Biochemist: A tryptophan flanked by lysines and arginines stands out at this site. What protein is it in, and what is the starting binder?

Structural biologist: The target is a bacterial pyridoxamine 5'-phosphate oxidase N-terminal domain-containing protein, and the binder is a 78-residue minibinder. Every structure and binding effect here is computed, and however reasonable it looks, none is measured.

Target: MVNENPMNHDALSQFANQQYLNLESFKRDGTAVQTPLWFAEDNGTLYVYTMAKAWKVKRIRRNPRVRITPCTMRGKVTGQWVEAEAHIVDGTAAQHGQTLLLQKYGWMKQVGNIFSRLMKRERIVMTINLKT

Starting binder: GFSPAELHILKSNPDAFPAYMKFLIEEIDVLSGDPGDPDSSPEERARAERLARLKDRLLDQYAEYETNPDYRRYLAAQ

Biochemist: What does Phe2→Leu do?

Structural biologist: Predicted affinity is essentially unchanged, so the parent stays. In a loop at the binder's N-terminus, Phe2 rests on the target's Phe115 and Leu118. The smaller leucine only grazes Leu118, while binder Asp15 picks up target Trp107. The ring seems dispensable.

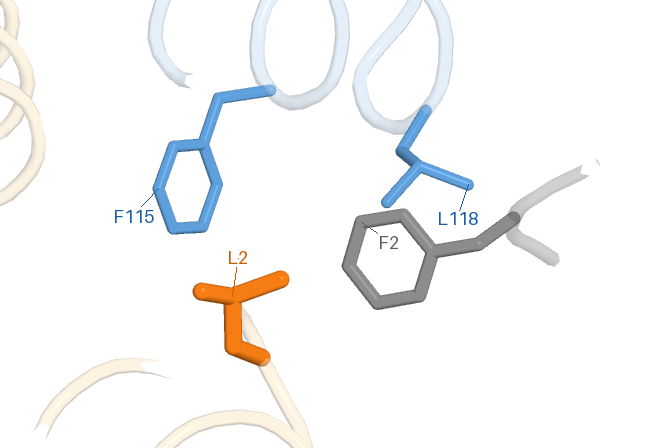
Phe2→Leu beside target Phe115 and Leu118, with the old side chain gray, the new one orange and target residues blue. Dashes in these pictures mark polar contacts in a single prediction; the text counts only contacts that most of the models share.

Biochemist: And Val30→Pro + Tyr62→Met?

Structural biologist: The calculation disfavors the pair. In the parent, Val30 of helix 2 lies against target Met51 and Ala54, and Tyr62 of helix 3 against Met73 and Met108. The variant cannot be placed reliably. Proline may distort the helix, but the lost ring could matter too.

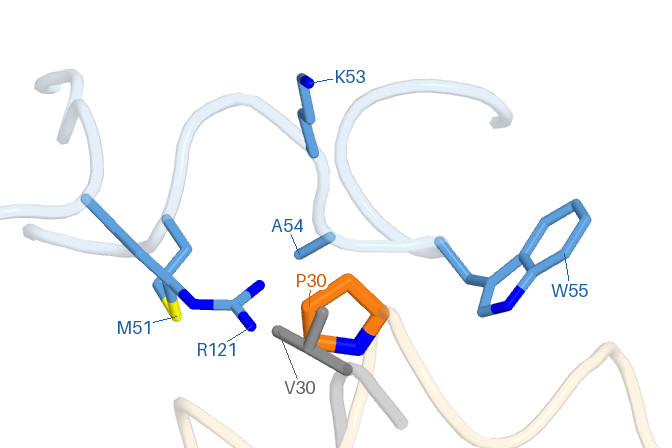
Val30→Pro with target Met51, Lys53, Ala54 and Trp55.

Biochemist: What about Tyr20→Val + Asp34→Thr?

Structural biologist: Predicted affinity falls, and the binding mode becomes uncertain. The binder's Tyr20, in helix 2, normally touches target Phe115, while its loop residue Asp34 sits on Trp55 and forms a salt bridge with Arg59. A ring and a charge go together, so this round cannot separate them.

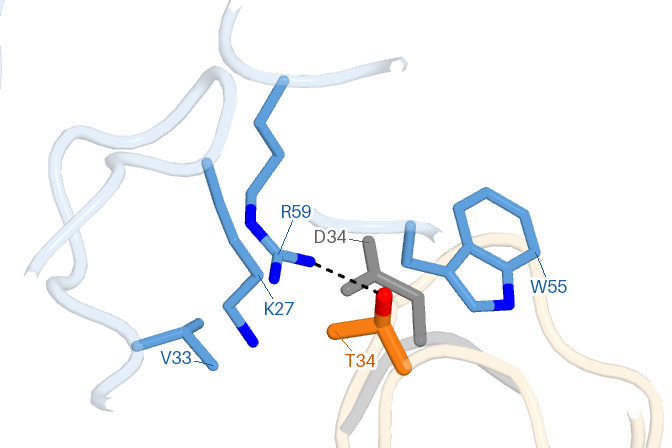
Asp34→Thr with target Lys27, Trp55 and Arg59.

Biochemist: How does Glu26→Lys + Glu66→Tyr fare?

Structural biologist: It is inferior by the score, with no dependable docking. Glu26 in helix 2 pairs with target Arg123, and Glu66 in helix 3 hydrogen-bonds to the target's Tyr20. Lysine could repel that arginine, though either mutation may be responsible.

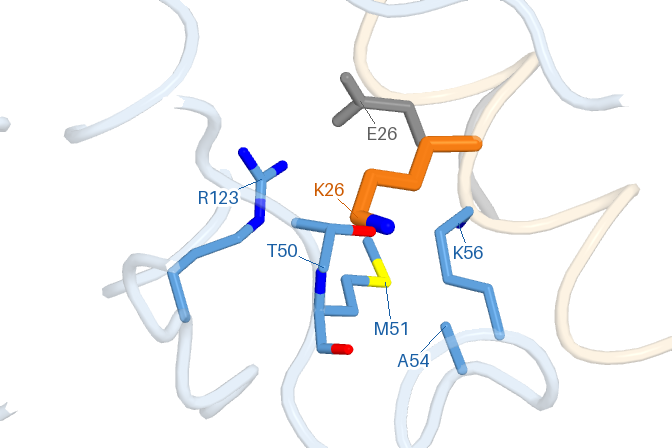
Glu26→Lys with target Met51, Lys56 and Arg123.

Biochemist: And Asp34→Thr alone?

Structural biologist: That is disfavored by the calculation, again without a clear pose. Threonine cannot replace the charge facing target Arg59, which probably explains the loss. This mutation could account for the earlier result with Tyr20→Val, leaving the valine's effect unknown.

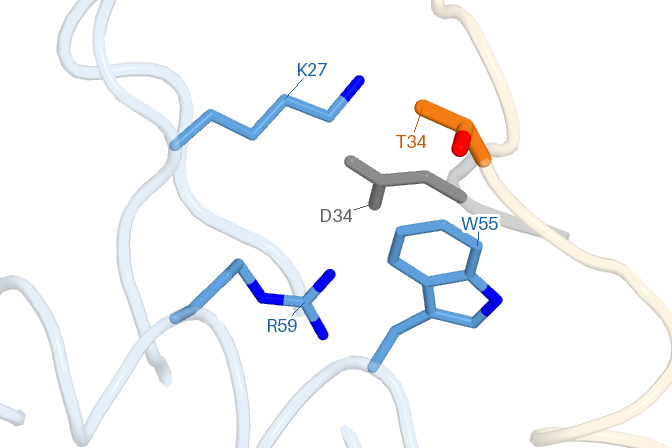
Asp34→Thr near target Lys27, Trp55 and Arg59.

Biochemist: What happens with Ile9→Thr + Phe23→Ala?

Structural biologist: Predicted affinity rises, and this becomes the parent. In helix 1, Thr9 keeps isoleucine's contact with target Ile114 but gives up Trp107. In helix 2, Phe23 reaches target Met51, Phe115, Ser116, Met119 and Arg121, whereas alanine meets just Leu118.

Elsewhere, binder Pro18 and Ala19 take up Trp107, although Asn13 leaves it and Ala19 leaves Met108. Binder Lys22 gains a hydrogen bond to the backbone of target Tyr49. Less bulk may let helix 2 settle differently, but neither mutation can be credited alone.

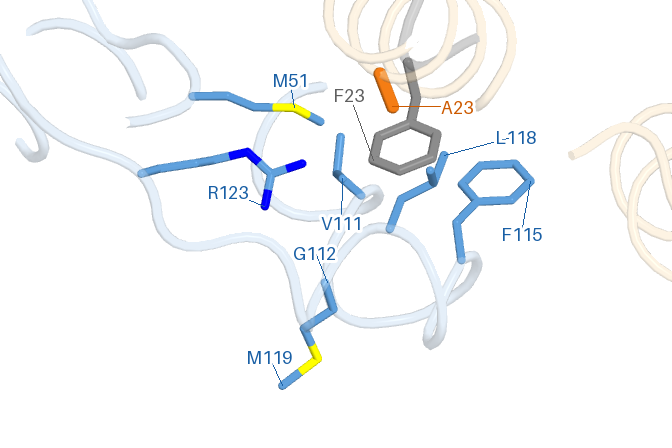
Phe23→Ala with target Met51, Phe115, Leu118 and Met119.

Biochemist: What does Pro14→Asp give?

Structural biologist: A steep fall in predicted affinity, and an unresolved pose. Pro14 has no lasting contact with the target, so contacts don't explain it. Its rigidity may shape the binder's loop leading into helix 2.

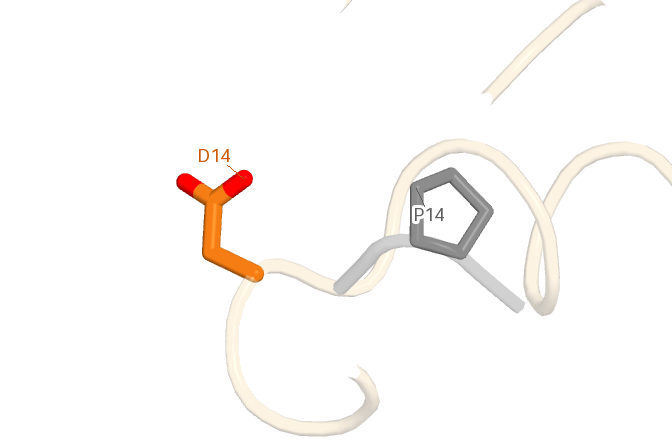
Pro14→Asp, with no target residue near enough to draw.

Biochemist: And Pro18→Tyr?

Structural biologist: By the score it is inferior to the parent. Pro18, early in helix 2, lies against target Trp107, and with tyrosine the placement is unreliable. The larger ring may not fit, or the helix may benefit from proline near its start.

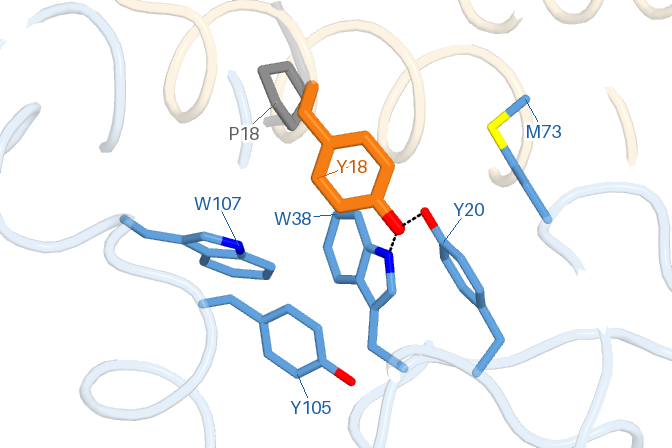
Pro18→Tyr with target Trp38, Met73 and Trp107.

Biochemist: How about Ala16→Leu + Leu59→Phe?

Structural biologist: The calculation strongly favors it, making it the new parent. At the start of helix 2, Ala16's backbone hydrogen bond to target Gln110 gives way to leucine packing against Ile114. In helix 3, Phe59 touches target Met73 and Arg74 as leucine does, but offers a broad ring, well suited to methionine and arginine.

Binder Pro18 also gains Met73, and Asp29 gains Ala54 and a backbone hydrogen bond with Trp55. Binder Leu10 loses Phe115, and Lys22 loses Trp107 and Met108. Fuller hydrophobic packing is a plausible cause, though each mutation's share is unknown.

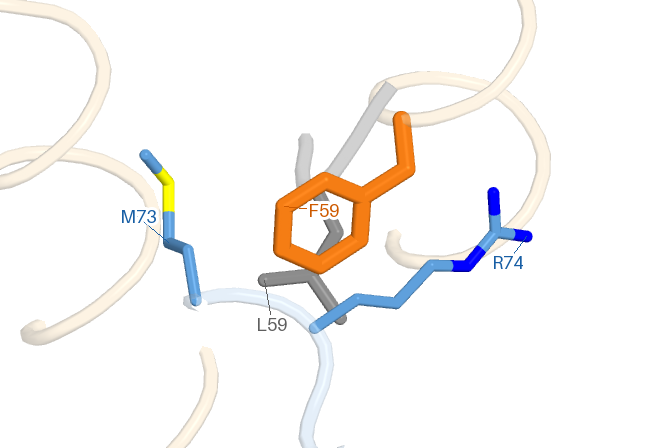
Leu59→Phe with target Met73 and Arg74.

Biochemist: What about Phe59→Asp?

Structural biologist: Predicted affinity drops sharply, and no convincing complex emerges. An acid might seem a good partner for target Arg74, but leucine and phenylalanine both cover Met73 as well. I infer that this position needs nonpolar bulk.

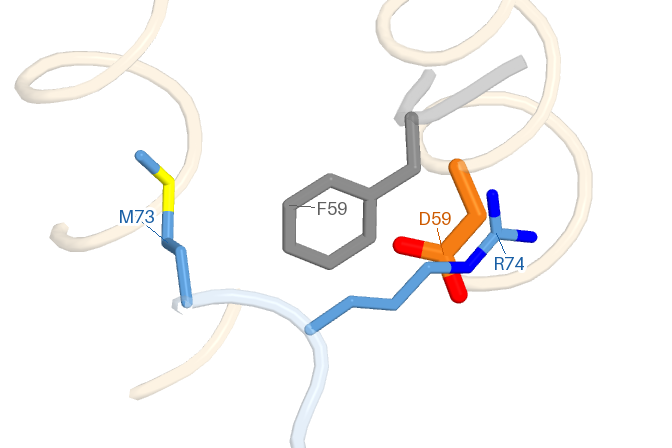
Phe59→Asp with target Met73 and Arg74.

Biochemist: And Glu26→Trp + Glu27→Leu?

Structural biologist: Far inferior by the score, with the docking in doubt. In the parent's helix 2, Glu26 touches target Met51 and pairs with Arg123, while Glu27 pairs with Arg121. Hydrophobic replacements can form neither salt bridge, and tryptophan may also crowd the site.

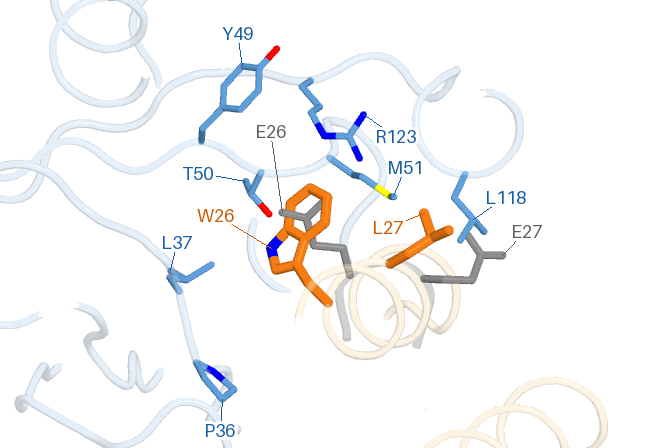
Glu26→Trp + Glu27→Leu with target Met51, Leu118 and Arg123.

Biochemist: What does Phe17→Pro do?

Structural biologist: It is heavily disfavored by the calculation, which finds no reliable placement. Phe17 in helix 2 leans on target Met73. Proline removes that ring and constrains the backbone just before Pro18, and either could hurt.

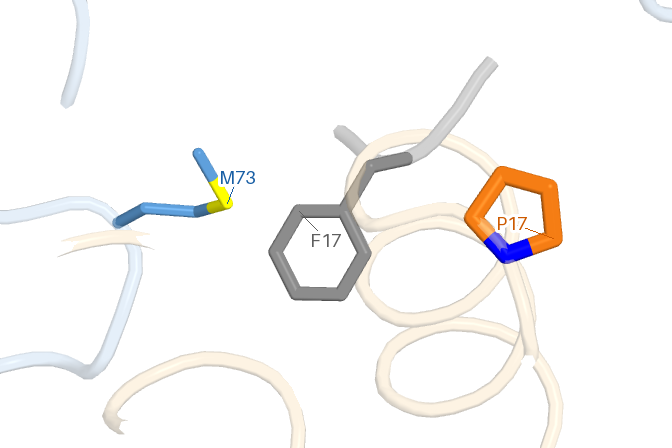
Phe17→Pro with target Met73.

Biochemist: How does Asp34→Trp compare?

Structural biologist: Predicted affinity falls a long way, and the pose is uncertain. Asp34 now touches target Lys27 as well as Trp55, and still pairs with Arg59. Both threonine and tryptophan fare worse here, which points to their shared lack of negative charge.

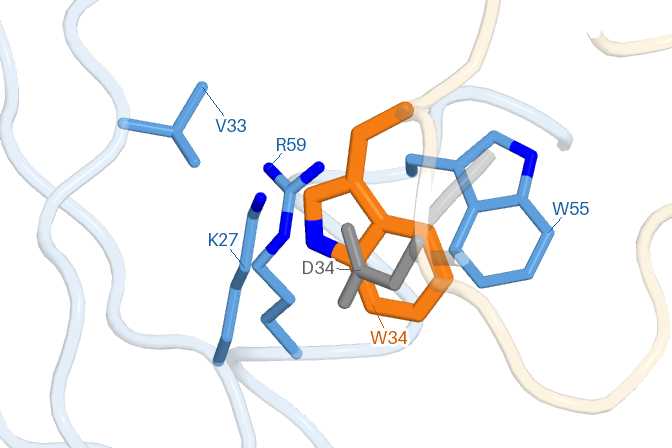
Asp34→Trp with target Lys27, Trp55 and Arg59.

Biochemist: And Glu27→Lys + Val30→Lys?

Structural biologist: The calculation disfavors them strongly and cannot settle on an arrangement. The parent's Glu27 pairs with target Arg121, while Val30 nestles against Met51, Lys53 and Ala54 and makes a backbone hydrogen bond to Trp55. Two lysines facing this basic surface probably bring repulsion.

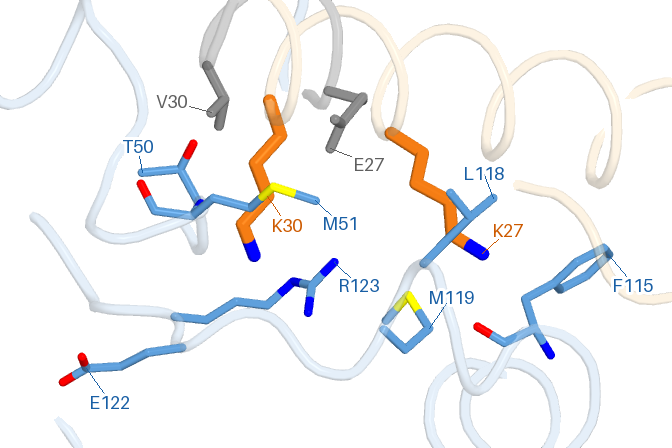
Glu27→Lys + Val30→Lys with target Met51, Leu118 and Arg123.

Biochemist: What about Tyr20→Asn + Glu27→Ile?

Structural biologist: That variant is much inferior by the score and has no trustworthy pose. It removes the binder's ring against target Phe115 and its acid against Arg121. Every replacement of Glu27 so far does badly, but always alongside another mutation, so its importance remains an inference.

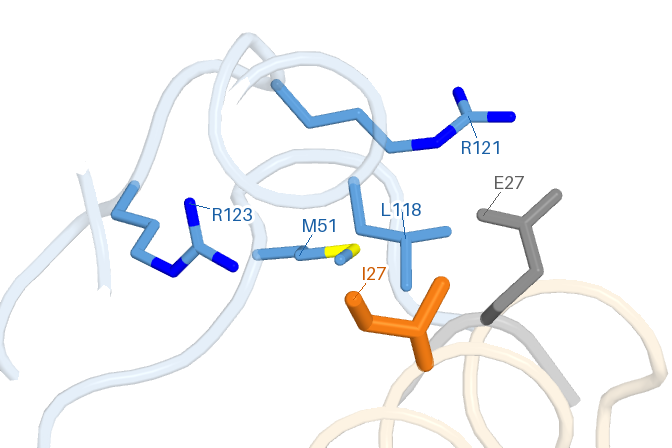
Glu27→Ile with target Met51, Leu118, Arg121 and Arg123.

Biochemist: What happens with Lys22→Gln?

Structural biologist: Predicted affinity rises, and the mutation is carried forward. Lys22 in helix 2 lies on target Trp38 and hydrogen-bonds to the Tyr49 backbone, whereas glutamine bonds to the Pro36 backbone. Binder Glu26 exchanges its Arg123 salt bridge for packing and a hydrogen bond with Thr50, plus a bond to the Met51 backbone. Binder Asp56 loses a backbone hydrogen bond to target Arg74. A neutral amide may suit this basic site by keeping hydrogen bonding while shedding positive charge.

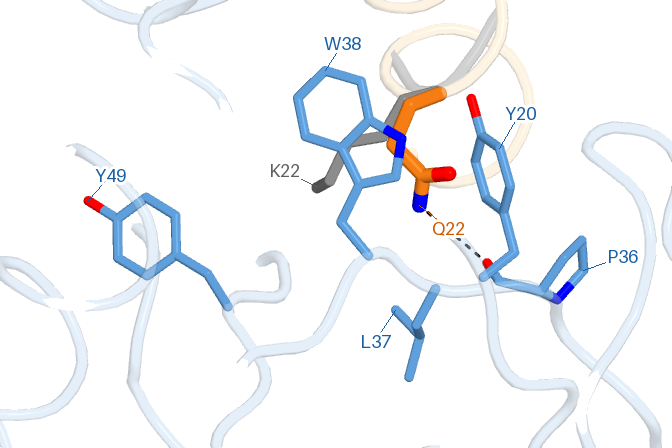
Lys22→Gln with target Pro36, Trp38 and Tyr49.

Biochemist: And Asn13→Asp + Ser41→Asn?

Structural biologist: The score is about level, so the parent is kept. Neither loop residue holds the target steadily in the parent. Asp13 just brushes target Gln110, and Asn41 stays unengaged. Binder Asp15 gains Trp107 and Asp39 gains Lys58, with no evident benefit.

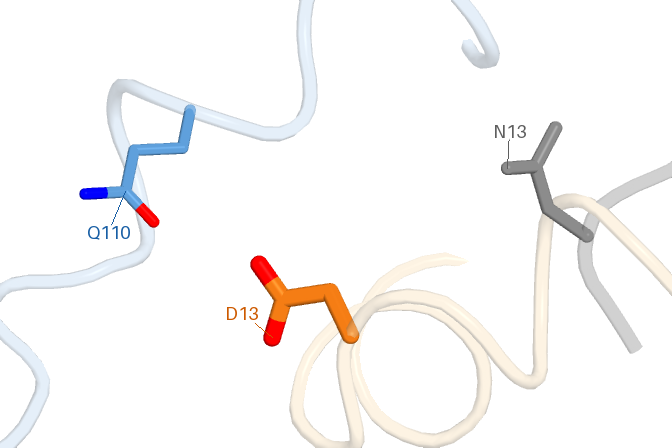
Asn13→Asp with target Gln110.

Biochemist: What about Asn13→Asp by itself?

Structural biologist: Predicted affinity again holds steady, and the parent stays. The aspartate only skims target Gln110, suggesting that extra negative charge does little without a basic partner.

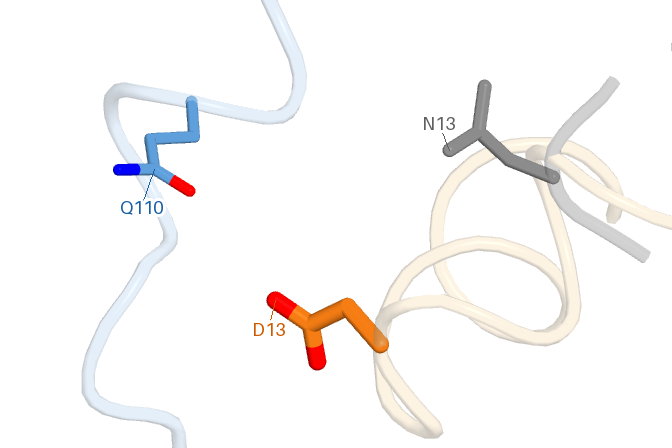
Asn13→Asp beside target Gln110.

Biochemist: How does Lys11→Phe fare?

Structural biologist: It is favored by the calculation and becomes the parent. Neither side chain at this helix 1 position makes a persistent target contact, so the interface offers no direct explanation. Lower positive charge or altered packing within the binder might contribute.

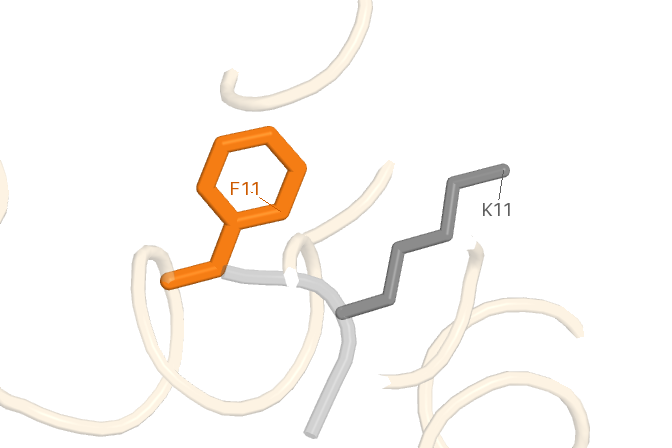
Lys11→Phe, with no target residue within drawing range.

Biochemist: Which design comes out best overall?

Structural biologist: That one, carrying Ile9→Thr + Lys11→Phe + Ala16→Leu + Lys22→Gln + Phe23→Ala + Leu59→Phe. It is far superior to the start by the score, and its interface is confidently modelled.

Final binder: GFSPAELHTLFSNPDLFPAYMQALIEEIDVLSGDPGDPDSSPEERARAERLARLKDRLFDQYAEYETNPDYRRYLAAQ

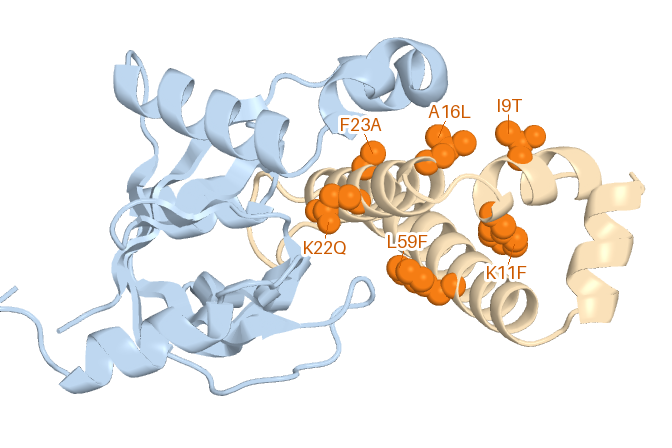
The final complex, with the target pale blue, the binder pale orange and side chains that differ from the start as orange spheres.

Biochemist: So what does this target want from a binder?

Structural biologist: The predictions favor nonpolar packing bordered by acids, with helix 2 carrying much of the interface. Binder Leu16, Ala19, Tyr20 and a small Ala23 cover the target patch of Trp107, Phe115 and Leu118. Binder Phe17, Pro18 and Phe59 gather around target Met73, and compact Val30 fits against Met51 and Ala54. At binder position 22, neutral glutamine is preferred to lysine, reaching the target's Pro36 backbone and, in the final model, Trp38.

The binder's acids meet the target's bases: Glu26 and Asp29 pair with Lys56, Glu27 with Arg121, Asp34 with Arg59, Asp37 and Asp39 with Lys58, and Asp56 and Asp60 with Arg74. Several also rest on target Trp55. Of these acids, only Asp34 is tested alone, and it is preferred to both replacements.

The predictions argue against removing that acid, putting aspartate at binder position 59, or disturbing Pro14, Phe17 and Pro18. On the less certain evidence of paired mutations, they also discourage lysines or hydrophobic residues at positions 26 and 27, smaller side chains at 20, and proline or lysine at 30.